Swapping side chains on a minibinder for a Radical SAM protein

The target is a Radical SAM protein from Bacillales, or possibly one domain of it.

Target sequence: MSNYFHYVERLGIEIPVLDVDWEAYPSEVRVEILLRWEQIRGAIPDRIMKLEASIIYKQNQLDREDDFPTSCRLNSEIADLASIINDLHLWFRVNQDLESKTHH

Starting binder sequence: SEREEVDEQFALIEEAKKAFEDGSLSKEEKEELLDKYEEYLENGEIEDYGLRYAYEALVKVLRKALGR

Co-folded model of the target and the binder:
Amino acid sequence: MSNYFHYVERLGIEIPVLDVDWEAYPSEVRVEILLRWEQIRGAIPDRIMKLEASIIYKQNQLDREDDFPTSCRLNSEIADLASIINDLHLWFRVNQDLESKTHH
Amino acid sequence: SEREEVDEQFALIEEAKKAFEDGSLSKEEKEELLDKYEEYLENGEIEDYGLRYAYEALVKVLRKALGR
Repeated sequence: MSNYFHYVERLGIEIPVLDVDWEAYPSEVRVEILLRWEQIRGAIPDRIMKLEASIIYKQNQLDREDDFPTSCRLNSEIADLASIINDLHLWFRVNQDLESKTHH
Repeated sequence: SEREEVDEQFALIEEAKKAFEDGSLSKEEKEELLDKYEEYLENGEIEDYGLRYAYEALVKVLRKALGR
């Protein structure tokens, strides 16, 4: 398991966790981190699509639900899924190679 | 920051949901909130896909509470 990535169960992917400034890593390590991050980022769109499918399924249930407490539960579940999608979009946009996040 | 702004919006959604669930709002107050959120969706001010799903679900629940 890489020392530079931490699995976040809520997101279902590994996220880079760097303990020093980007410039402090040897160039070989920086290349390794960038290549691995691109692999992880490549899975984000498919994960978002699966989360969106779950939201749509729950929205259809919400449309037909007559029990108010159950409707509130479905809303909370949709909001949680939506928050995960938002976090994944933000991570997907963490530049294509990490340089801008760790360099001004 | 963008993340902080999005986090604040999700917190507002949760607060609205709780207010509707606990019965602390009058019917008039609930209708005002529904109108506010429907306008917010229609104005295109919500650019984040996740937030949009959350507001859509909130509006559905608010409509059910109001019989609309």

Every structure and binding outcome here is a computer prediction, with nothing measured in the lab.

1. What happens on swapping the binder's tyrosine 53 to lysine and alanine 57 to valine? In the starting design, our first baseline, both sit on helix 3: Tyr53 hydrogen-bonds to target Glu52 and rests against it and Ile55, while Ala57 meets target Ile78. The variant is expected to be a much weaker binder. It has no reliable docked position, so we can only suspect that the ring is missed or that branched valine fits poorly.

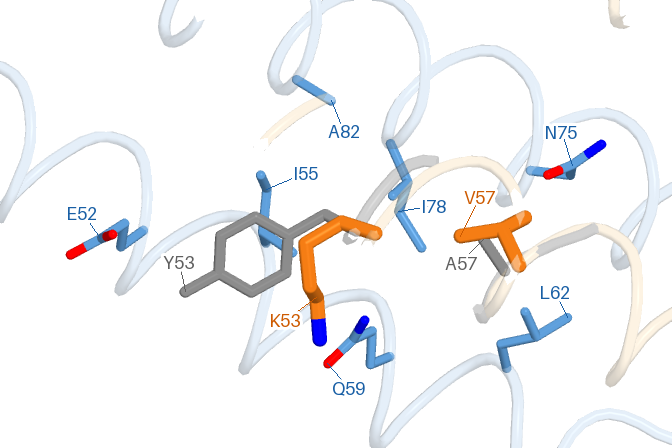
Tyrosine 53 to lysine and alanine 57 to valine, overlaid on the earlier pose near target Glu52, Ile55 and Ile78, with old side chains gray, new ones orange and target residues blue. Only one of the repeated predictions is pictured each time, with dashes for its possible hydrogen bonds; the text counts only contacts that most of the models share.

2. How about glutamate 21 to arginine with lysine 64 to alanine? Binder Glu21, on helix 1, grazes target Cys72, while Lys64, on helix 3, leans on target Leu62 and hydrogen-bonds to the backbone of Leu62 and Glu65. These swaps are predicted to weaken binding greatly. No trustworthy complex emerges. Alanine cannot supply lysine's side-chain bonds, though the charge reversal at 21 may also matter.

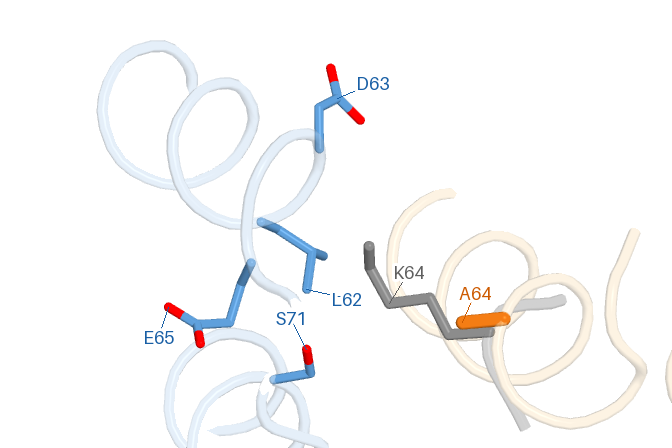
Lysine 64 to alanine, overlaid on the earlier pose near target Leu62, Asp63 and Glu65.

3. What comes of tyrosine 53 to histidine and glutamate 56 to aspartate? Binder Tyr53 lies against target Glu52 and Ile55, and Glu56, a turn along the helix, brushes target Gln59. The pair is predicted to weaken binding. The binder's placement is uncertain, but both replacements are smaller and may fall short of their partners.

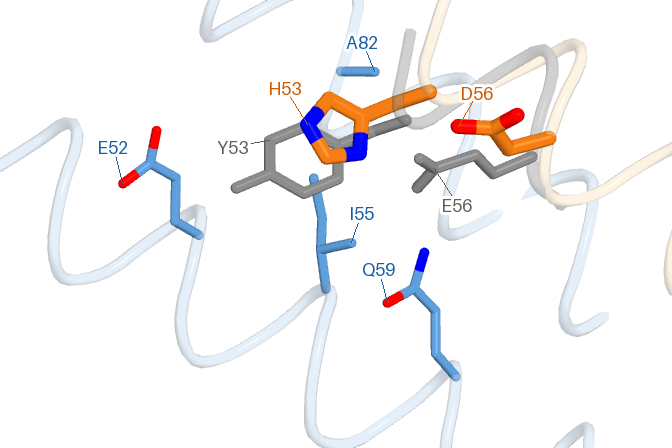
Tyrosine 53 to histidine and glutamate 56 to aspartate, with target Glu52, Ile55 and Gln59.

4. What do arginine 3 to glutamine and alanine 57 to serine do? Binder Arg3, early in helix 1, rests on target Leu90, and Ala57 on target Ile78. This design is expected to be a stronger binder and becomes the baseline. Gln3 hydrogen-bonds to target Asn86, while Ser57 bonds to target Asn75 and stays against Ile78. Both offer neutral polar groups to the target's amides, so either could account for the gain.

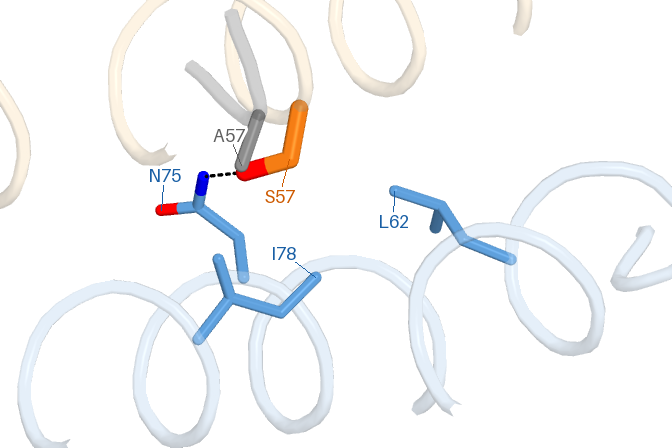
Alanine 57 to serine, with target Leu62, Asn75 and Ile78.

5. Where do glutamine 3 to methionine, leucine 51 to glycine and glutamate 56 to proline lead? Binder Gln3 bonds to target Asn86, while Leu51 and Glu56 skim target Ala82 and Gln59, respectively. The combination is predicted to weaken binding. The binder shifts, and Met3 settles on target Leu90 without the Asn86 bond. Glycine and proline both tend to destabilize helices, so helix 3 may suffer too.

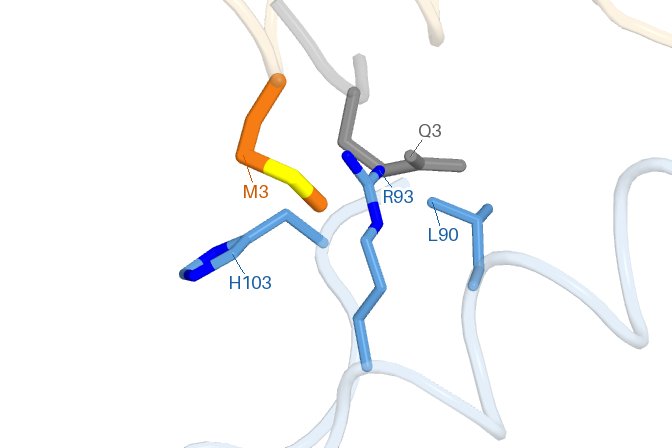
Glutamine 3 to methionine near target Leu90 and Arg93, with the old binder overlaid on the new pose.

6. What follows from leucine 51 to aspartate and leucine 58 to aspartate? These helix 3 leucines make only light contact, with target Ala82 and Asn75 respectively. Predicted binding is about the same, and the baseline stays. Binder Asp51 hydrogen-bonds to target Asn86 and Asp58 to target Asn75. Losses elsewhere may cancel those gains: binder Gln3 gives up its bond, and Phe10 loses packing against target Ala79 and Ala82.

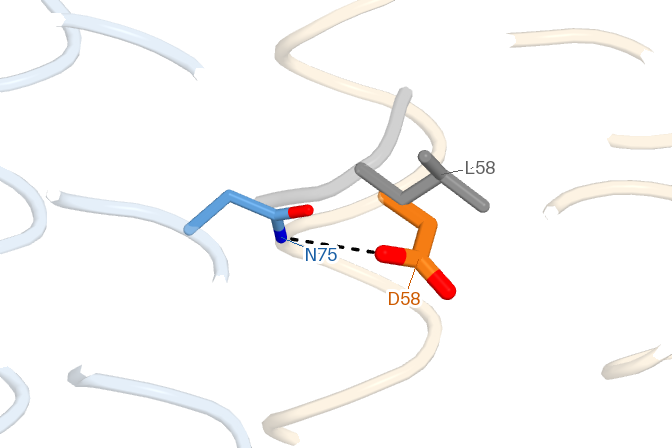
Leucine 58 to aspartate, with target Asn75.

7. How do lysine 17 to arginine and alanine 54 to asparagine fare? Binder Lys17, on helix 1, hydrogen-bonds to target Asn75, Ser76 and the Cys72 backbone. Binder Ala54 sits against target Ala79 and has a backbone bond to Asn75. The result is expected to be a much stronger binder, and both swaps carry forward. Asn54 keeps the Ala79 contact and Arg17 only grazes the target, so local contacts explain little. The benefit may come from new hydrogen bonds elsewhere, linking binder Asp7 to target Asn86 and binder Glu21 to target Ser76.

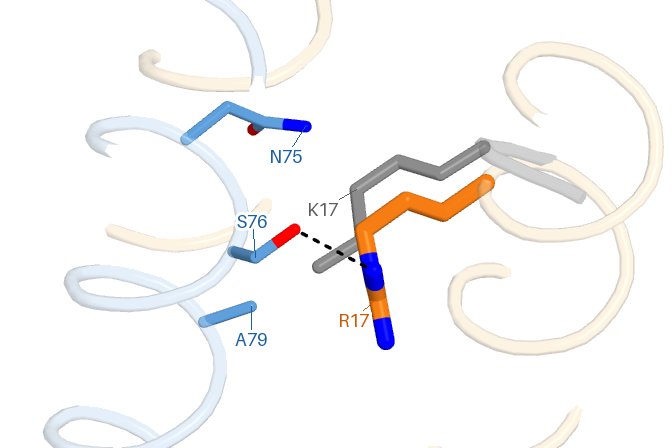
Lysine 17 to arginine near target Asn75, Ser76 and Ala79, with the old binder overlaid on the new pose.

8. What about arginine 17 to glutamine with glutamate 56 to alanine? Binder Arg17 lightly touches target Asn75, Ser76 and Ala79, and Glu56 now hydrogen-bonds to target Gln59. This round's swaps are predicted to weaken binding sharply, leaving no dependable pose. Arginine's reach or charge may matter more than its contacts suggest, or the Gln59 bond may be missed.

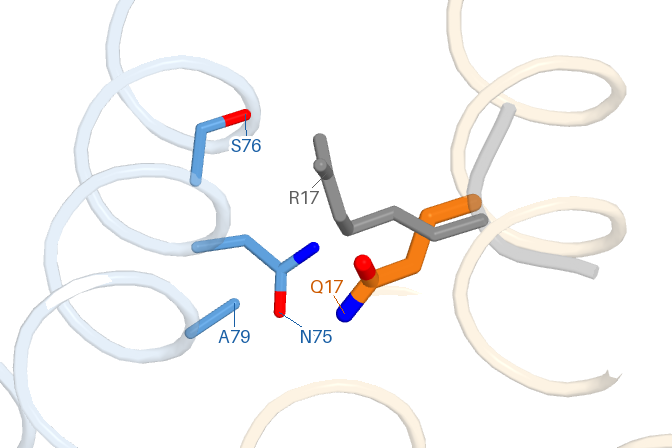
Arginine 17 to glutamine, with target Asn75, Ser76 and Ala79.

9. What does an extra carbon apiece do, in aspartate 7 to glutamate and serine 57 to threonine? Binder Asp7 bonds to target Asn86, while Ser57 bonds to target Asn75 and nestles against Ile78. The variant is expected to be a far weaker binder. Glu7 merely brushes target Leu90, Thr57 redirects its bond to target Gln59, and binder Tyr49 loses its hold on Asn86. These polar contacts seem to depend on precise geometry.

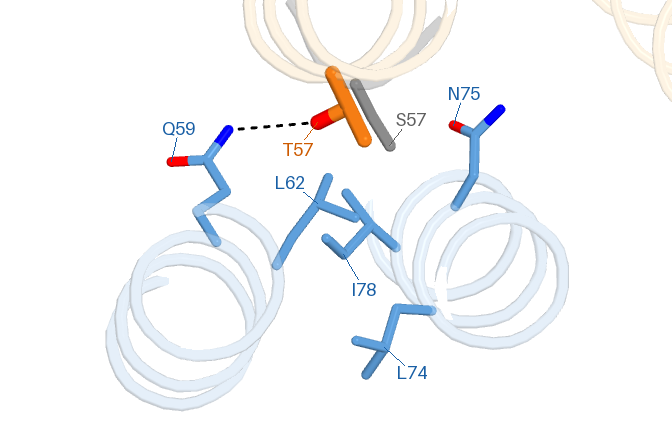
Serine 57 to threonine, with target Gln59, Asn75 and Ile78.

10. How does the design respond to glutamine 3 to valine and tyrosine 49 to lysine? Binder Gln3 bonds to target Asn86 and touches Leu90. Tyr49, on helix 3, lies against target Asn86, His89 and Arg93, with a backbone-to-backbone bond to Asn86. The swaps are predicted to weaken binding. Val3 keeps only Leu90, and Lys49 turns to form a salt bridge with target Glu52, which apparently cannot repay the lost contacts.

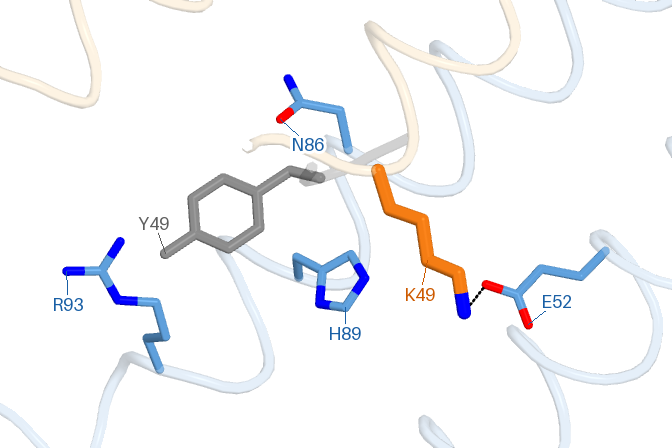
Tyrosine 49 to lysine, with target Glu52, Asn86, His89 and Arg93.

11. What is the effect of valine 6 to methionine and leucine 58 to proline? Binder Val6, on helix 1, just reaches target Asn86, and Leu58 has a backbone hydrogen bond to target Asn75. This design is expected to be a much weaker binder. It cannot be placed reliably. Proline is a plausible cause, since it lacks the backbone hydrogen a helix needs, but methionine is not ruled out.

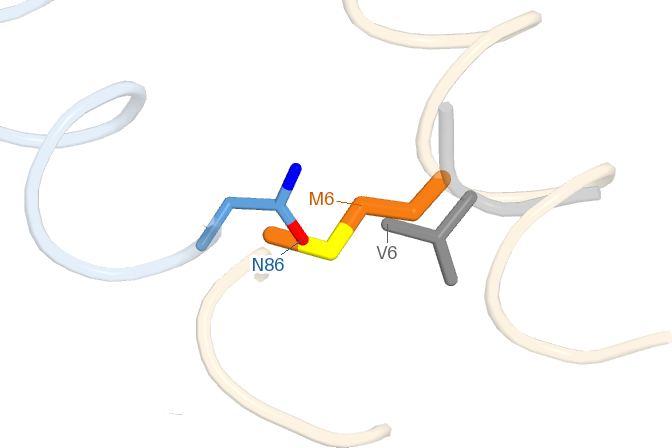
Valine 6 to methionine, overlaid on the earlier pose near target Asn86.

12. What if tyrosine 49 to lysine comes with serine 57 to alanine? Binder Tyr49 covers target Asn86, His89 and Arg93, and Ser57 bonds to target Asn75. Together the swaps are predicted to weaken binding. Lys49 again pairs with target Glu52, and Ala57 keeps its packing without the hydrogen bond. Sharing a swap with round 10 casts suspicion on Lys49, though neither round tests it alone.

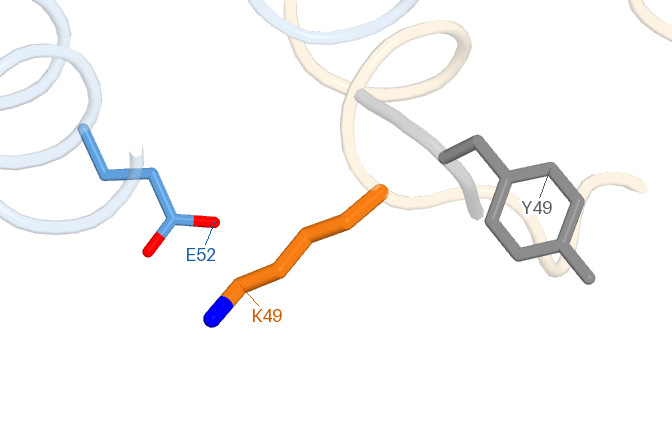
Tyrosine 49 to lysine near target Glu52, with the old binder overlaid on the new pose.

13. How do valine 6 to threonine, asparagine 54 to tyrosine and glutamate 56 to histidine play out? Binder Val6 grazes target Asn86, Asn54 rests on target Ala79, and Glu56 bonds to target Gln59. The trio is predicted to weaken binding greatly. Thr6 and Tyr54 keep similar contacts, but His56 loses the bond, as do binder Gln3, Asp7 and Glu21 with their partners. Perhaps bulky tyrosine against Ala79 nudges helix 1 out of bonding range.

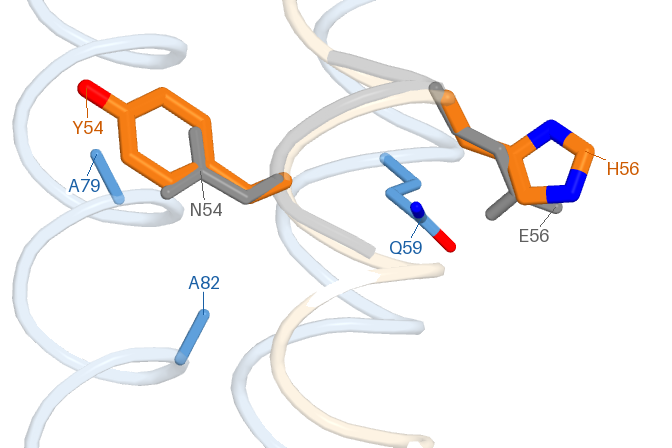
Asparagine 54 to tyrosine and glutamate 56 to histidine, with target Gln59, Ala79 and Ala82.

14. What results from lysine 27 to arginine, glycine 50 to threonine and tyrosine 53 to tryptophan? Binder Lys27, on helix 2, has no lasting target contact, Gly50 skims target Ala82 and Ile85, and Tyr53 bonds to target Glu52 and lies against Ile55. The variant is expected to be a stronger binder and becomes the baseline. Arg27 stays off the target, Thr50 presses on Ala82 and Ile85, and Trp53 spans target Glu52, Ile55 and Gln59. Binder Tyr49 now bonds to target Glu52 and His89. Fuller packing and these bonds may outweigh those lost at target Asn86.

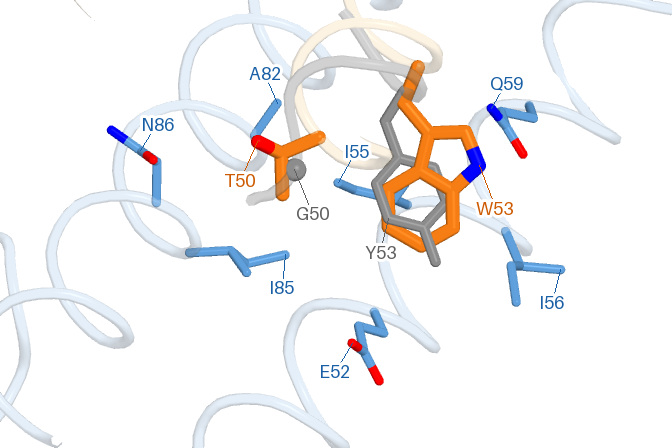
Tyrosine 53 to tryptophan and glycine 50 to threonine, with target Glu52, Ile55, Gln59, Ala82 and Ile85.

15. What about glutamate 21 to lysine and threonine 50 to isoleucine? Binder Glu21 bonds to target Ser76, and Thr50 sits on target Ala82 and Ile85. These swaps are predicted to weaken binding. Both new residues keep those contacts, but binder Tyr49 loses target His89 and binder Phe10 loses target Ser83. The larger isoleucine may displace its neighbors, or the reversed charge at 21 may be unfavorable.

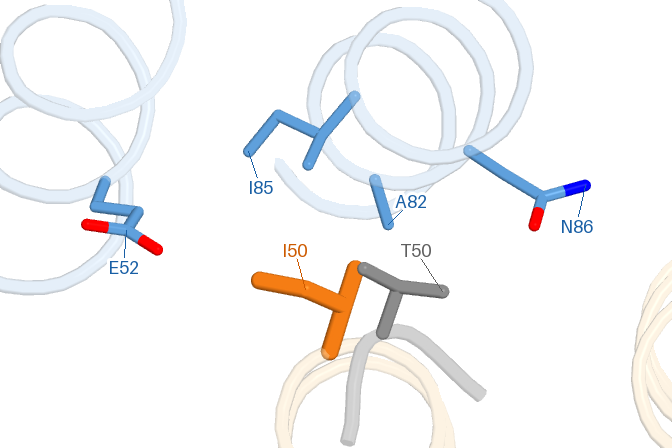
Threonine 50 to isoleucine, with target Glu52, Ala82, Ile85 and Asn86.

16. What do glutamate 5 to arginine and alanine 11 to lysine bring? Neither of these helix 1 residues consistently touches the target. The design is expected to be a far weaker binder. With no credible pose, contacts cannot explain why, although the added positive charge could disturb the binder's own fold.

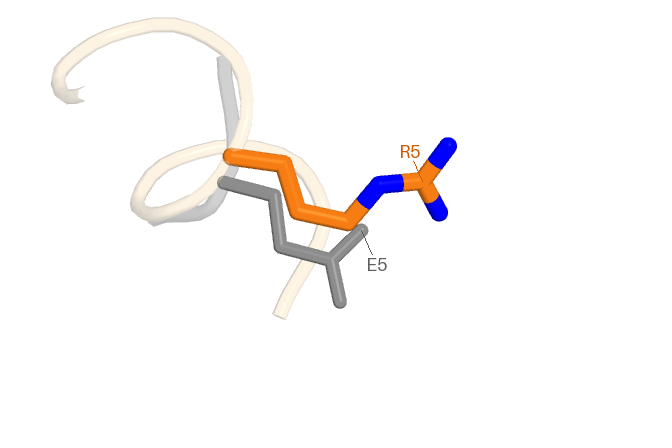
Glutamate 5 to arginine, overlaid on the earlier pose, with no target residue close enough to draw.

17. How do serine 24 to lysine, leucine 33 to valine and tyrosine 49 to arginine fare? Binder Ser24, in a loop, and Leu33, on helix 2, have no regular target partners, while Tyr49 packs and bonds with target Glu52 and His89. The set is predicted to weaken binding severely. None of the new residues holds on to the target. Losing the tyrosine fits rounds 10 and 12, though Val33 might also alter the fold.

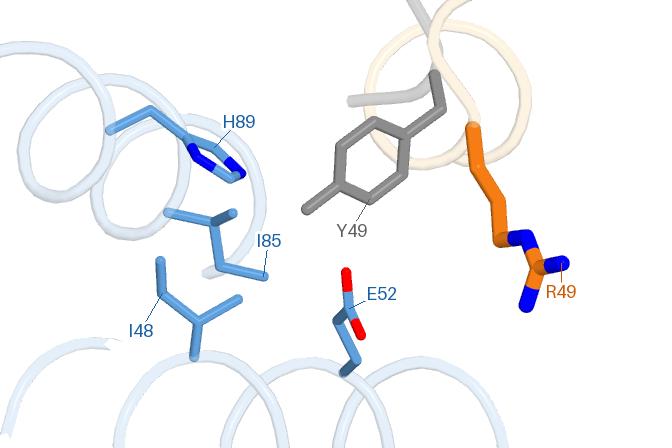
Tyrosine 49 to arginine, with target Ile48, Glu52, Ile85 and His89.

18. What happens with valine 6 to isoleucine and lysine 36 to glutamate? Binder Val6 brushes target Asn86, and Lys36, on helix 2, has no persistent target contact. Predicted binding is essentially unchanged, so the baseline stands. Ile6 still only brushes Asn86 and Glu36 stays clear, which probably explains the lack of effect.

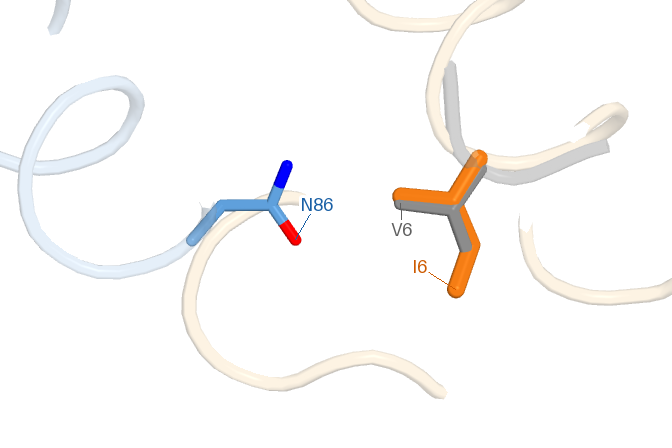
Valine 6 to isoleucine, with target Asn86.

The best design overall comes from round 14 and is expected to be a much stronger binder than the start. It combines the swaps of rounds 4, 7 and 14, giving Gln3, Arg17, Arg27, Thr50, Trp53, Asn54 and Ser57.

Final binder sequence: SEQEEVDEQFALIEEARKAFEDGSLSREEKEELLDKYEEYLENGEIEDYTLRWNYESLVKVLRKALGR

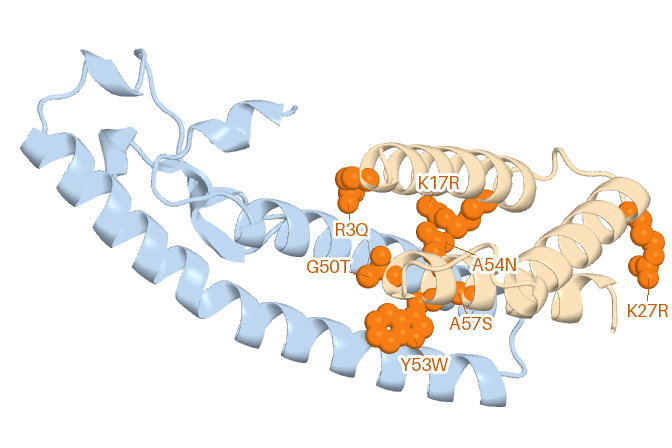
The whole final complex, with the target pale blue, the binder pale orange and side chains that differ from the start as orange spheres.

So what does this target want? The predictions favor an interface carried mainly by binder helix 3, although grouped swaps make each individual preference an inference. They favor aromatics at 49 and 53: tyrosine to pack and bond with target Glu52 and His89, and tryptophan to cover target Glu52, Ile55 and Gln59. Compact polar residues suit the nearby positions, with Thr50 on target Ala82 and Ile85, Asn54 on target Ala79, and Ser57 bonding to target Asn75. Farther along, binder Lys60 pairs with target Asp63, Val61 rests on target Ser71 and Asn75, and Lys64 bonds to the target's backbone.

Helix 1 supports this with Gln3 against target Leu90, the Phe10 ring against target Ala82, Ser83 and Asn86, and Phe20 against target Phe68. Its long, charged Arg17 and Glu21 both bond to target Ser76.

The predictions disfavor designs that trade either helix 3 aromatic for a positive side chain, put proline in that helix, or enlarge the final residues at 50, 54 or 57. Designs that replace Glu56, lengthen Asp7, trim Lys64 or add positive charge at 5, 11 or 21 also lose ground. A new hydrogen bond or salt bridge is no guarantee of stronger predicted binding, so judge each swap by what the whole interface gains and gives up.